Side-chain changes in a minibinder against endoribonuclease YbeY

The starting design is a helical minibinder of 63 residues, set against endoribonuclease YbeY from Alphaproteobacteria. Every structure and binding effect described here is computed, and none is measured.

Target sequence: MPVDIAIEDPAWTGHDACADAESLVRSAVGAVLDRLLGAGAQDVEVSVLLTSDAEIAGLNSEWRGKDGPTNVLSFPTLAAPAARALSSGGTLDAGALPHDLKAETGFPLGDVILARETIAREAAAQGKTLPHHFVHLCVHGTLHLLGYDHITDDEAREMEGLEIDILAGLGLPDPYGGDTEPEDTSAHARTRT

Starting design: MKKEVLLRLLKLLKKYPELFPIESAKYIIKRAYKYLKENGVEDNEEFREILEEVKKEVYEKNR

Folding the sequences together gives this model.
Amino acid sequence: MPVDIAIEDPAWTGHDACADAESLVRSAVGAVLDRLLGAGAQDVEVSVLLTSDAEIAGLNSEWRGKDGPTNVLSFPTLAAPAARALSSGGTLDAGALPHDLKAETGFPLGDVILARETIAREAAAQGKTLPHHFVHLCVHGTLHLLGYDHITDDEAREMEGLEIDILAGLGLPDPYGGDTEPEDTSAHARTRT
Amino acid sequence: MKKEVLLRLLKLLKKYPELFPIESAKYIIKRAYKYLKENGVEDNEEFREILEEVKKEVYEKNR
Repeated sequence: MPVDIAIEDPAWTGHDACADAESLVRSAVGAVLDRLLGAGAQDVEVSVLLTSDAEIAGLNSEWRGKDGPTNVLSFPTLAAPAARALSSGGTLDAGALPHDLKAETGFPLGDVILARETIAREAAAQGKTLPHHFVHLCVHGTLHLLGYDHITDDEAREMEGLEIDILAGLGLPDPYGGDTEPEDTSAHARTRT
Repeated sequence: MKKEVLLRLLKLLKKYPELFPIESAKYIIKRAYKYLKENGVEDNEEFREILEEVKKEVYEKNR
């Protein structure tokens, strides 16, 4: 219920794809939502799109002004402060979202869009298993929907700490243990000017 | 994204525009037009009407 998955590139079902990708997506997103929202996880929904380098390159160009594919893009529905208010337990503003937003389906937090080919190449290049790298990027992309970012050093430490903690709960090693950071996957491109 | 989710987001955009950054609103509108392109406009009259209203509000308000 909290995750809607669309396989937009059928190669995700092929031999070279991450095995059990949909199950891994549900586990990764569910772990983020449970960790940050607790019981509130039942009030939200995340849309995950499993796509190709070609499709994500179009989105990367249109929405981020960058040429070429990337591993994951996130499109949050809520402004970061509102999304972060959900993950703060919501105790200060228990109705942070108006009650009529809690319809039969959960509130859509946004899209996490993942490119098969780039993720596979990165896993090989970094000496990671494909499932480990894929699950990490799902966690990373979902944290973006909840208002986390890694623009400043303090932000990066906070977000990476959550990623490590959530992945550990899934039985996966620290993705940062080799001093390799993931490619910038934020939907919010940094300006160089 | 499913038609029902897109319709719900469009209705929420209309009712609670302050919850949605302008970029999020534009993304939702883009997704809604993609849905219509891929699935045709027949039997989607309510969807088209609210999409048109929301698009006007988002793009005309932020000329």

The binder's first helix and the following loop lie along the target's loop residues from Pro98 to Pro108. That binder loop and the start of the second helix meet the target's Pro76 to Ala79, and the helix continues past Phe75, Asp111 and Trp63. Each trial mutates the working design, the best one so far.

1. R8E reverses a charge in the first helix, where Arg8 hydrogen-bonds to the backbone of the target's Thr105 and Gly106. Predicted binding is unchanged. Glu8 rests against the target's Leu101 instead, and small gains and losses elsewhere may cancel. The arginine's hydrogen bonds appear dispensable, and the starting design is retained.

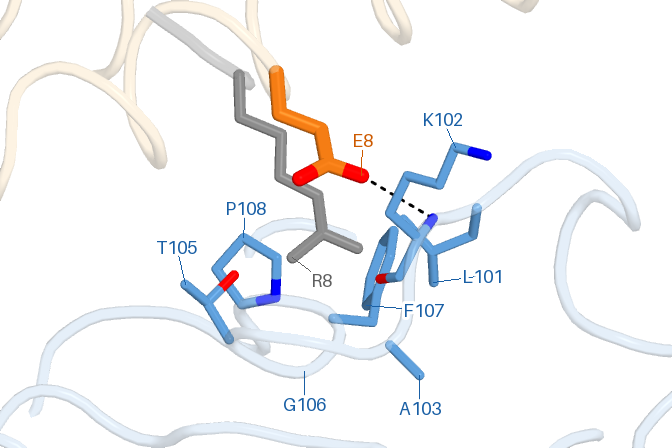
R8E near the target's Leu101, Thr105 and Gly106, with the old side chain gray, the new one orange and target residues blue. Dashes in these pictures mark polar contacts in a single prediction; the text follows the consensus of the predictions, so the two can differ.

2. V5I+V58I enlarges two valines: Val5 touches the target's Pro108, while Val58, in the third helix, has no lasting target contact. The pair is predicted to be harmless, but brings no gain and is not kept. Ile5 meets the target's Asp4 in place of Pro108, apparently an even exchange, and Ile58 stays off the interface.

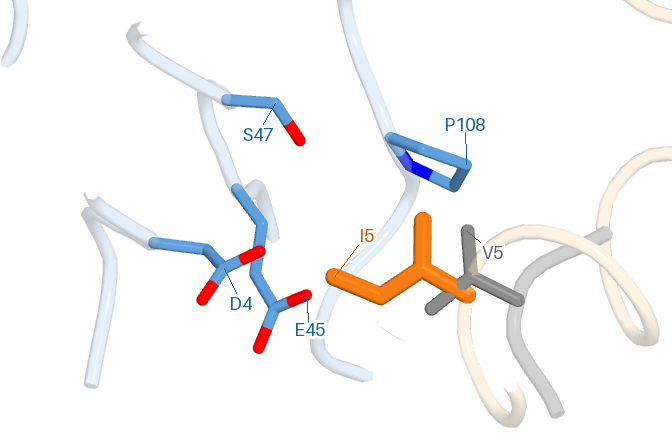
V5I with the target's Asp4, Glu45 and Pro108.

3. K30L replaces a second-helix lysine that lies against the target's Trp63 and forms a salt bridge with Glu62. The variant ranks lower. Leu30 only grazes Trp63, and the binder's Ser24 loses its hydrogen bond to the target's Thr77. A shorter, branched side chain may give up the salt bridge without supplying enough in return.

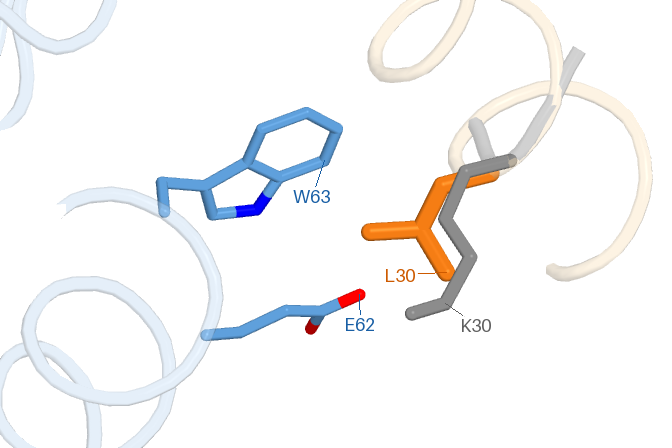
K30L beside the target's Glu62 and Trp63.

4. E23D shortens a second-helix glutamate that just brushes the target's Trp63. Predicted binding is unchanged, so Glu23 stays. Asp23 keeps both the charge and the marginal contact, which probably explains why the missing methylene matters little.

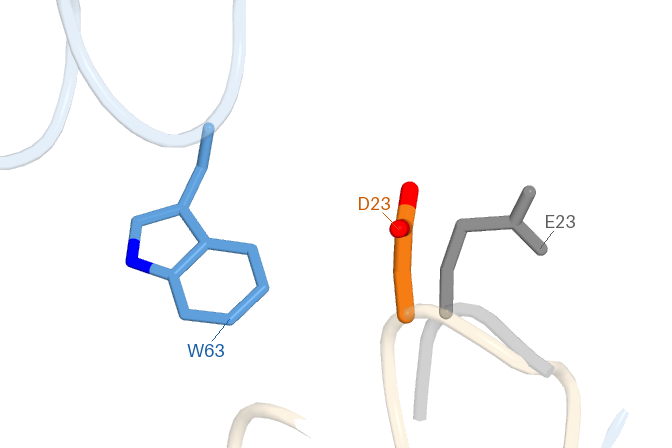
E23D and the target's Trp63.

5. K2G+L9F+S24D+K26R spans much of the interface. The binder's Lys2 pairs with the target's Asp4, Leu9 touches Pro108, Ser24 hydrogen-bonds to the backbone of Pro76 and Thr77, and Lys26 grazes Trp63. Predicted binding is greatly reduced. The variant cannot be placed reliably, so its contacts are unknown. Glycine cannot form a salt bridge, and aspartate may sit poorly beside backbone carbonyls, but no mutation can be singled out.

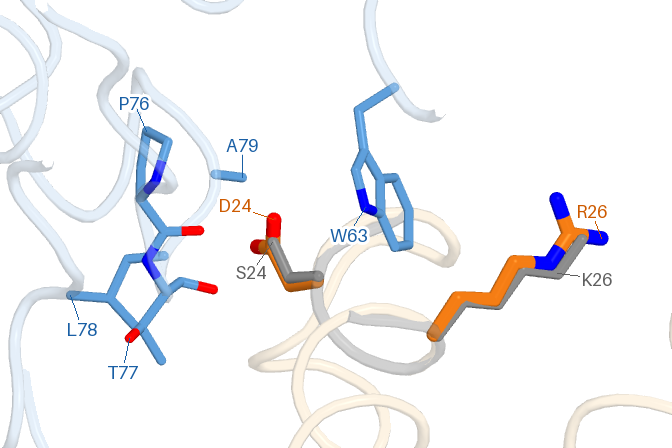
S24D and K26R, overlaid on the working design's pose, with the target's Trp63, Pro76 and Thr77.

6. F20Y+E23L adds a hydroxyl to loop residue Phe20, which rests on the target's Thr77, and makes Glu23, near Trp63, nonpolar. The combination is predicted to diminish binding. The binder shifts: Tyr20 has no stable contact, and Leu23 reaches the target's Phe107. New backbone hydrogen bonds form, but the binder's Leu12, Tyr16 and Pro21 each lose a hydrophobic partner. That loss may be the cost, whichever mutation drives it.

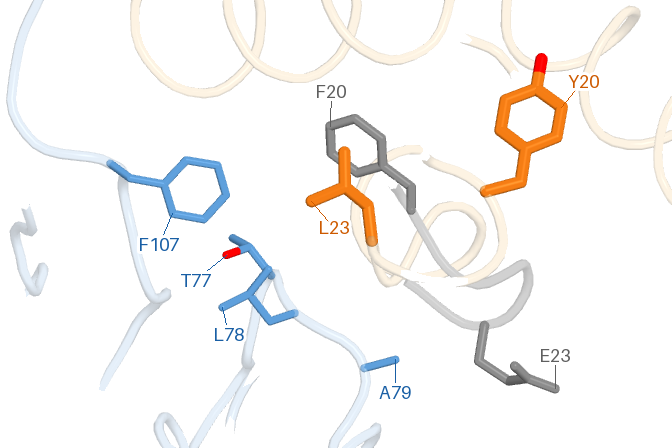
F20Y and E23L, with the earlier binder overlaid on the new pose, near the target's Thr77 and Phe107.

7. R8E+Y16W repeats the charge reversal at Arg8, the partner of the target's Thr105 and Gly106, and enlarges loop residue Tyr16, which touches Pro98 and Leu101 and hydrogen-bonds to Asp100. This variant ranks lower. Glu8 again meets Leu101, but Trp16 holds no consistent contact. Since R8E alone is neutral, Y16W is the likely cause: the indole lacks tyrosine's hydroxyl and may not fit the same space.

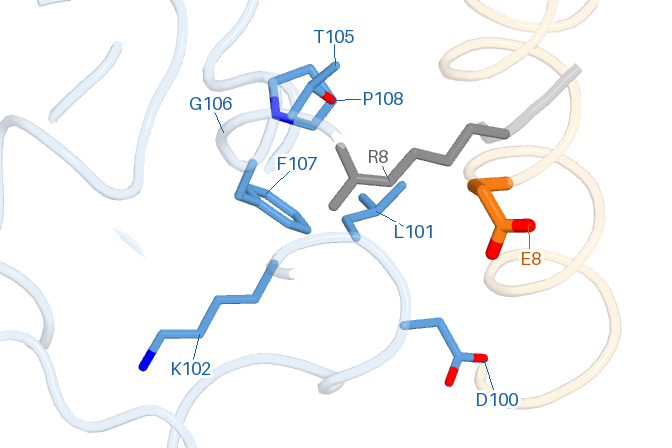
R8E with the target's Leu101, Thr105 and Gly106.

8. V5I+L9F enlarges both first-helix residues that flank the target's Pro108. Predicted binding is reduced. Ile5 again meets Asp4, while Phe9 touches the target's Thr77 as well as Pro108. V5I is tolerated in trial 2, so suspicion falls on Phe9. The added contacts do not explain the decline, though a rigid ring may be too bulky here.

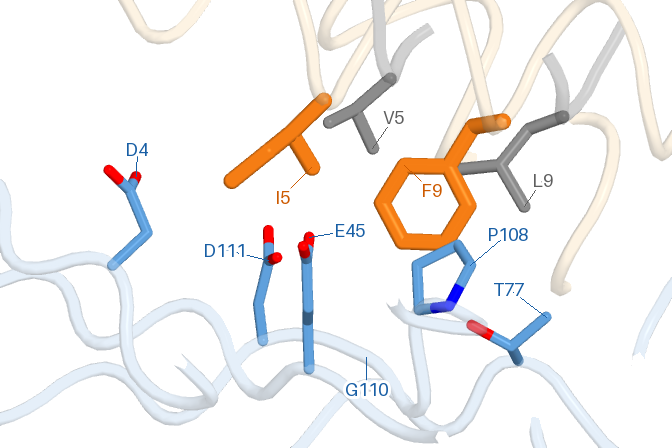
V5I and L9F among the target's Asp4, Thr77 and Pro108.

9. K2R changes the basic residue near the binder's N-terminus, where Lys2 forms a salt bridge with the target's Asp4. Predicted binding is improved, and the variant becomes the working design. Arg2 lies against Asp4 and pairs with both Asp4 and Glu45. Its broad guanidinium group probably suits these neighboring carboxylates better than lysine's single amine does.

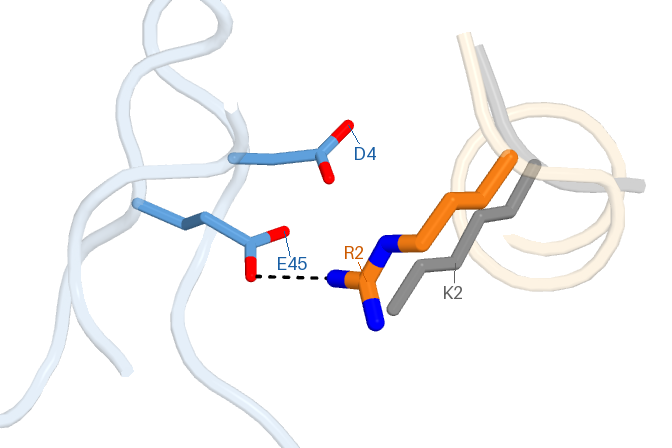
K2R beside the target's Asp4 and Glu45.

10. R2W+R8S+L9V+P21L alters Arg2, which bridges the target's Asp4 and Glu45; Arg8, bonded to Thr105 and Gly106; Leu9, against Pro108; and loop residue Pro21, against Leu78 and Ala79. The set is predicted to be harmful. Trp2 only skims Asp4 and Ser47, Ser8 loses contact, Val9 retains Pro108, and Leu21 keeps just Ala79. Losing the salt bridges at position 2 is a plausible cause, though it is not isolated.

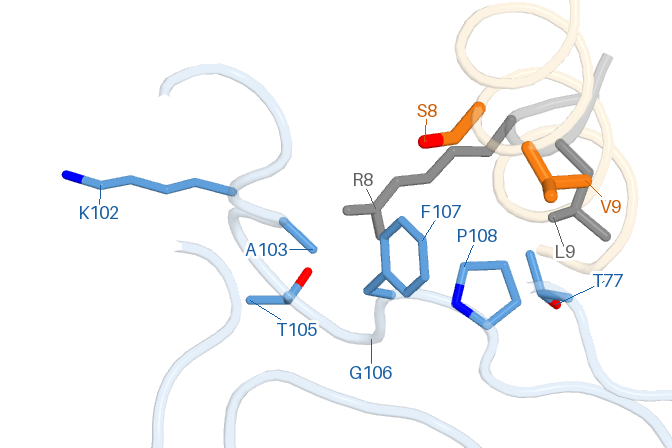
R8S and L9V near the target's Thr105, Gly106 and Pro108.

11. F20M+K30M puts methionine in place of Phe20, on the target's Thr77, and Lys30, against Glu62 and Trp63. Together they are predicted to boost binding, and both are carried forward. Met20 keeps Thr77, while Met30 lightly touches Leu59 and Trp63. Elsewhere, the binder's Leu9, Pro21 and Ser24 gain contacts with the target's Thr77, Pro76 and Phe75, respectively, although Ser24 and Tyr27 each lose one. Flexible side chains may let the binder settle along this segment. The Glu62 salt bridge, lost here as with K30L, is evidently not essential.

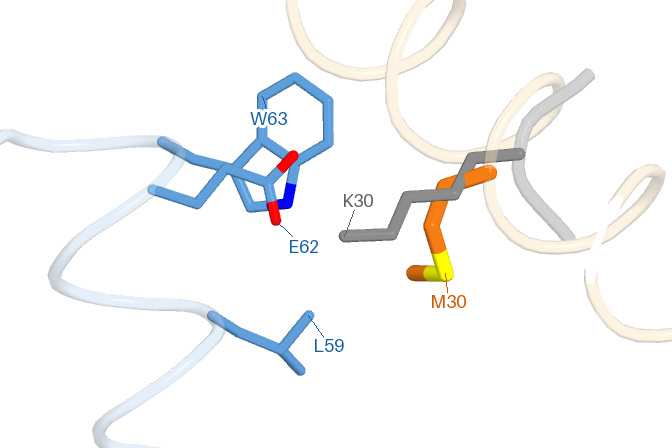
K30M with the target's Leu59, Glu62 and Trp63.

12. R2K+L9K+S24I+Y27R changes Arg2, paired with the target's Asp4 and Glu45; Leu9, against Thr77 and Pro108; and Ser24, bonded to the Pro76 backbone. It also replaces second-helix Tyr27, which touches Phe75 and Ile113 and hydrogen-bonds to Asp111. The variant ranks far lower, and no dependable binding mode emerges. Removing an aromatic ring and two hydroxyls while placing a charge beside Pro108 could all contribute.

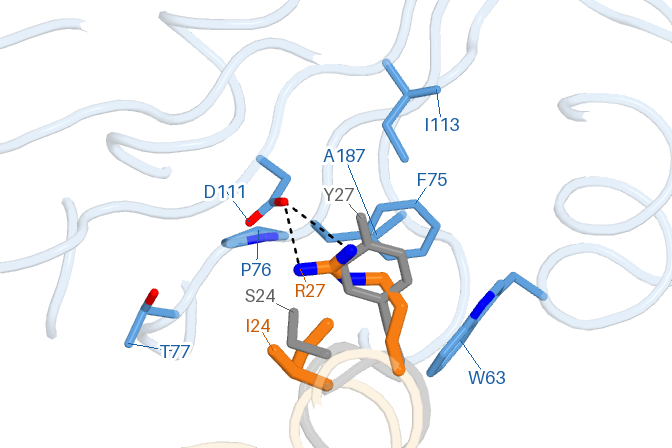
S24I and Y27R near the target's Phe75, Pro76, Asp111 and Ile113.

13. M1P+L12F replaces terminal Met1, which grazes the target's Asp111, and first-helix Leu12, which touches Leu101. The pair is predicted to be helpful and joins the working design. Pro1 rests against Asp111, and Phe12 reaches the target's Thr77, Leu78, Leu101 and Phe107, although the binder's Arg31 and Lys34 lose salt bridges. The ring seems to fill a largely hydrophobic space between two target loops, but its share of the gain cannot be separated from that of Pro1.

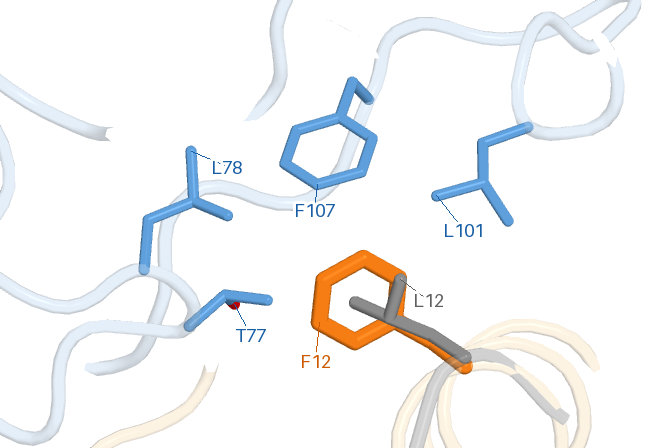
L12F among the target's Thr77, Leu78, Leu101 and Phe107.

14. P1S+F12I+P21L+E23R changes Pro1, on the target's Asp111; Phe12, between the two target loops; Pro21, against Pro76, Leu78 and Ala79; and Glu23, which skims Trp63 and Phe75. Predicted binding is sharply reduced. With the binder's position uncertain, any explanation is tentative. Isoleucine may underfill the space that Phe12 occupies, and losing Pro21 may loosen the binder's loop.

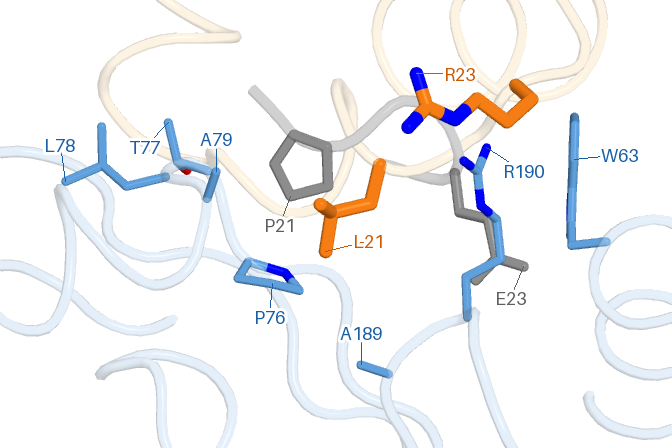
P21L and E23R, overlaid on the working design's pose, with the target's Trp63, Pro76, Leu78 and Ala79.

15. Y16W+L19V+E23L+S24M covers the loop and the start of the second helix. Tyr16 hydrogen-bonds to the target's Asp100 and, like Leu19, touches Pro98. Leu19 also makes a backbone hydrogen bond with Ala79, Glu23 skims Trp63 and Phe75, and Ser24 bonds to Pro76. The set is predicted to diminish binding severely, and it yields no trustworthy placement. Y16W is already suspect, and every variant replacing Ser24 has fared this poorly, perhaps because only a small residue fits there. Ser24 is never changed alone, however.

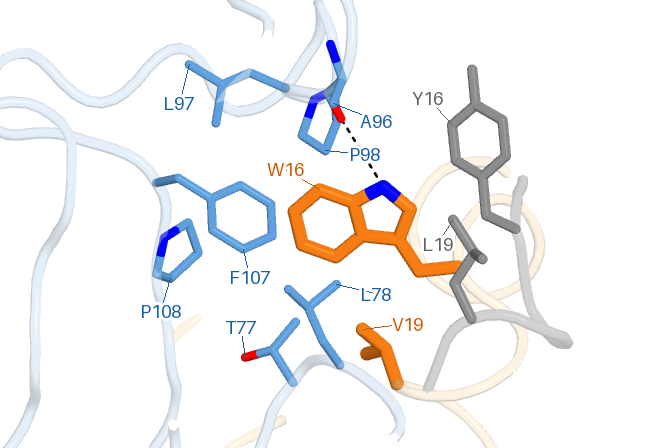
Y16W and L19V near the target's Leu78, Pro98 and Phe107.

16. V5T+R8E+L9Q+R48I alters three first-helix residues: Val5, on the target's Pro108; Arg8, bonded to Thr105 and Gly106; and Leu9, against Thr77 and Pro108. Arg48, in the third helix, has no persistent target contact. The variant ranks higher and is adopted. Thr5 hydrogen-bonds to the target's Glu45 and Gln9 to Thr77, both while keeping Pro108. Glu8 touches Ala103 and Pro108, and Ile48 remains off the interface. Since R8E alone is neutral earlier, the new hydrogen bonds are the likelier source of the gain, though no mutation is isolated in this background.

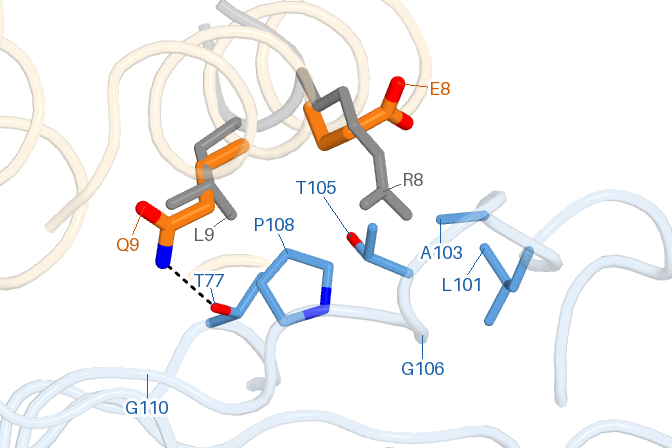
R8E and L9Q with the target's Thr77, Ala103 and Pro108.

The best design overall is that of trial 16, carrying M1P+K2R+V5T+R8E+L9Q+L12F+F20M+K30M+R48I. It ranks far higher than the starting design, and its interface is predicted with confidence.

Final design: PRKETLLEQLKFLKKYPELMPIESAKYIIMRAYKYLKENGVEDNEEFIEILEEVKKEVYEKNR

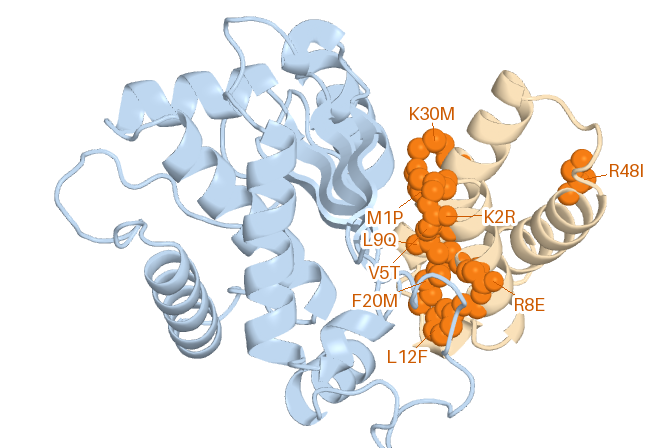
The final complex, with the target pale blue, the binder pale orange and side chains that differ from the start as orange spheres.

Against this target, the predictions favor arginine at binder position 2, facing the target's Asp4 and Glu45; this is the only gain traced to a single mutation. They also favor neutral polar residues at positions 5 and 9, which can hydrogen-bond to Glu45 and Thr77 while covering Pro108, and phenylalanine at 12, between Leu78, Leu101 and Phe107. Methionine appears to suit positions 20 and 30, beside the target's Thr77 and Trp63, whereas position 8 accepts either charge.

The binder's Tyr16 and Tyr27 appear worth keeping, since each combines a ring contact with a hydrogen bond to a target aspartate, Asp100 and Asp111 respectively. So do Pro21 and the small Ser24 along the target's Pro76 to Ala79, although that evidence comes from combined mutations. The predictions disfavor leucine at 30 and, less directly, tryptophan at 2 or 16, phenylalanine at 9, and bulk or charge at 24.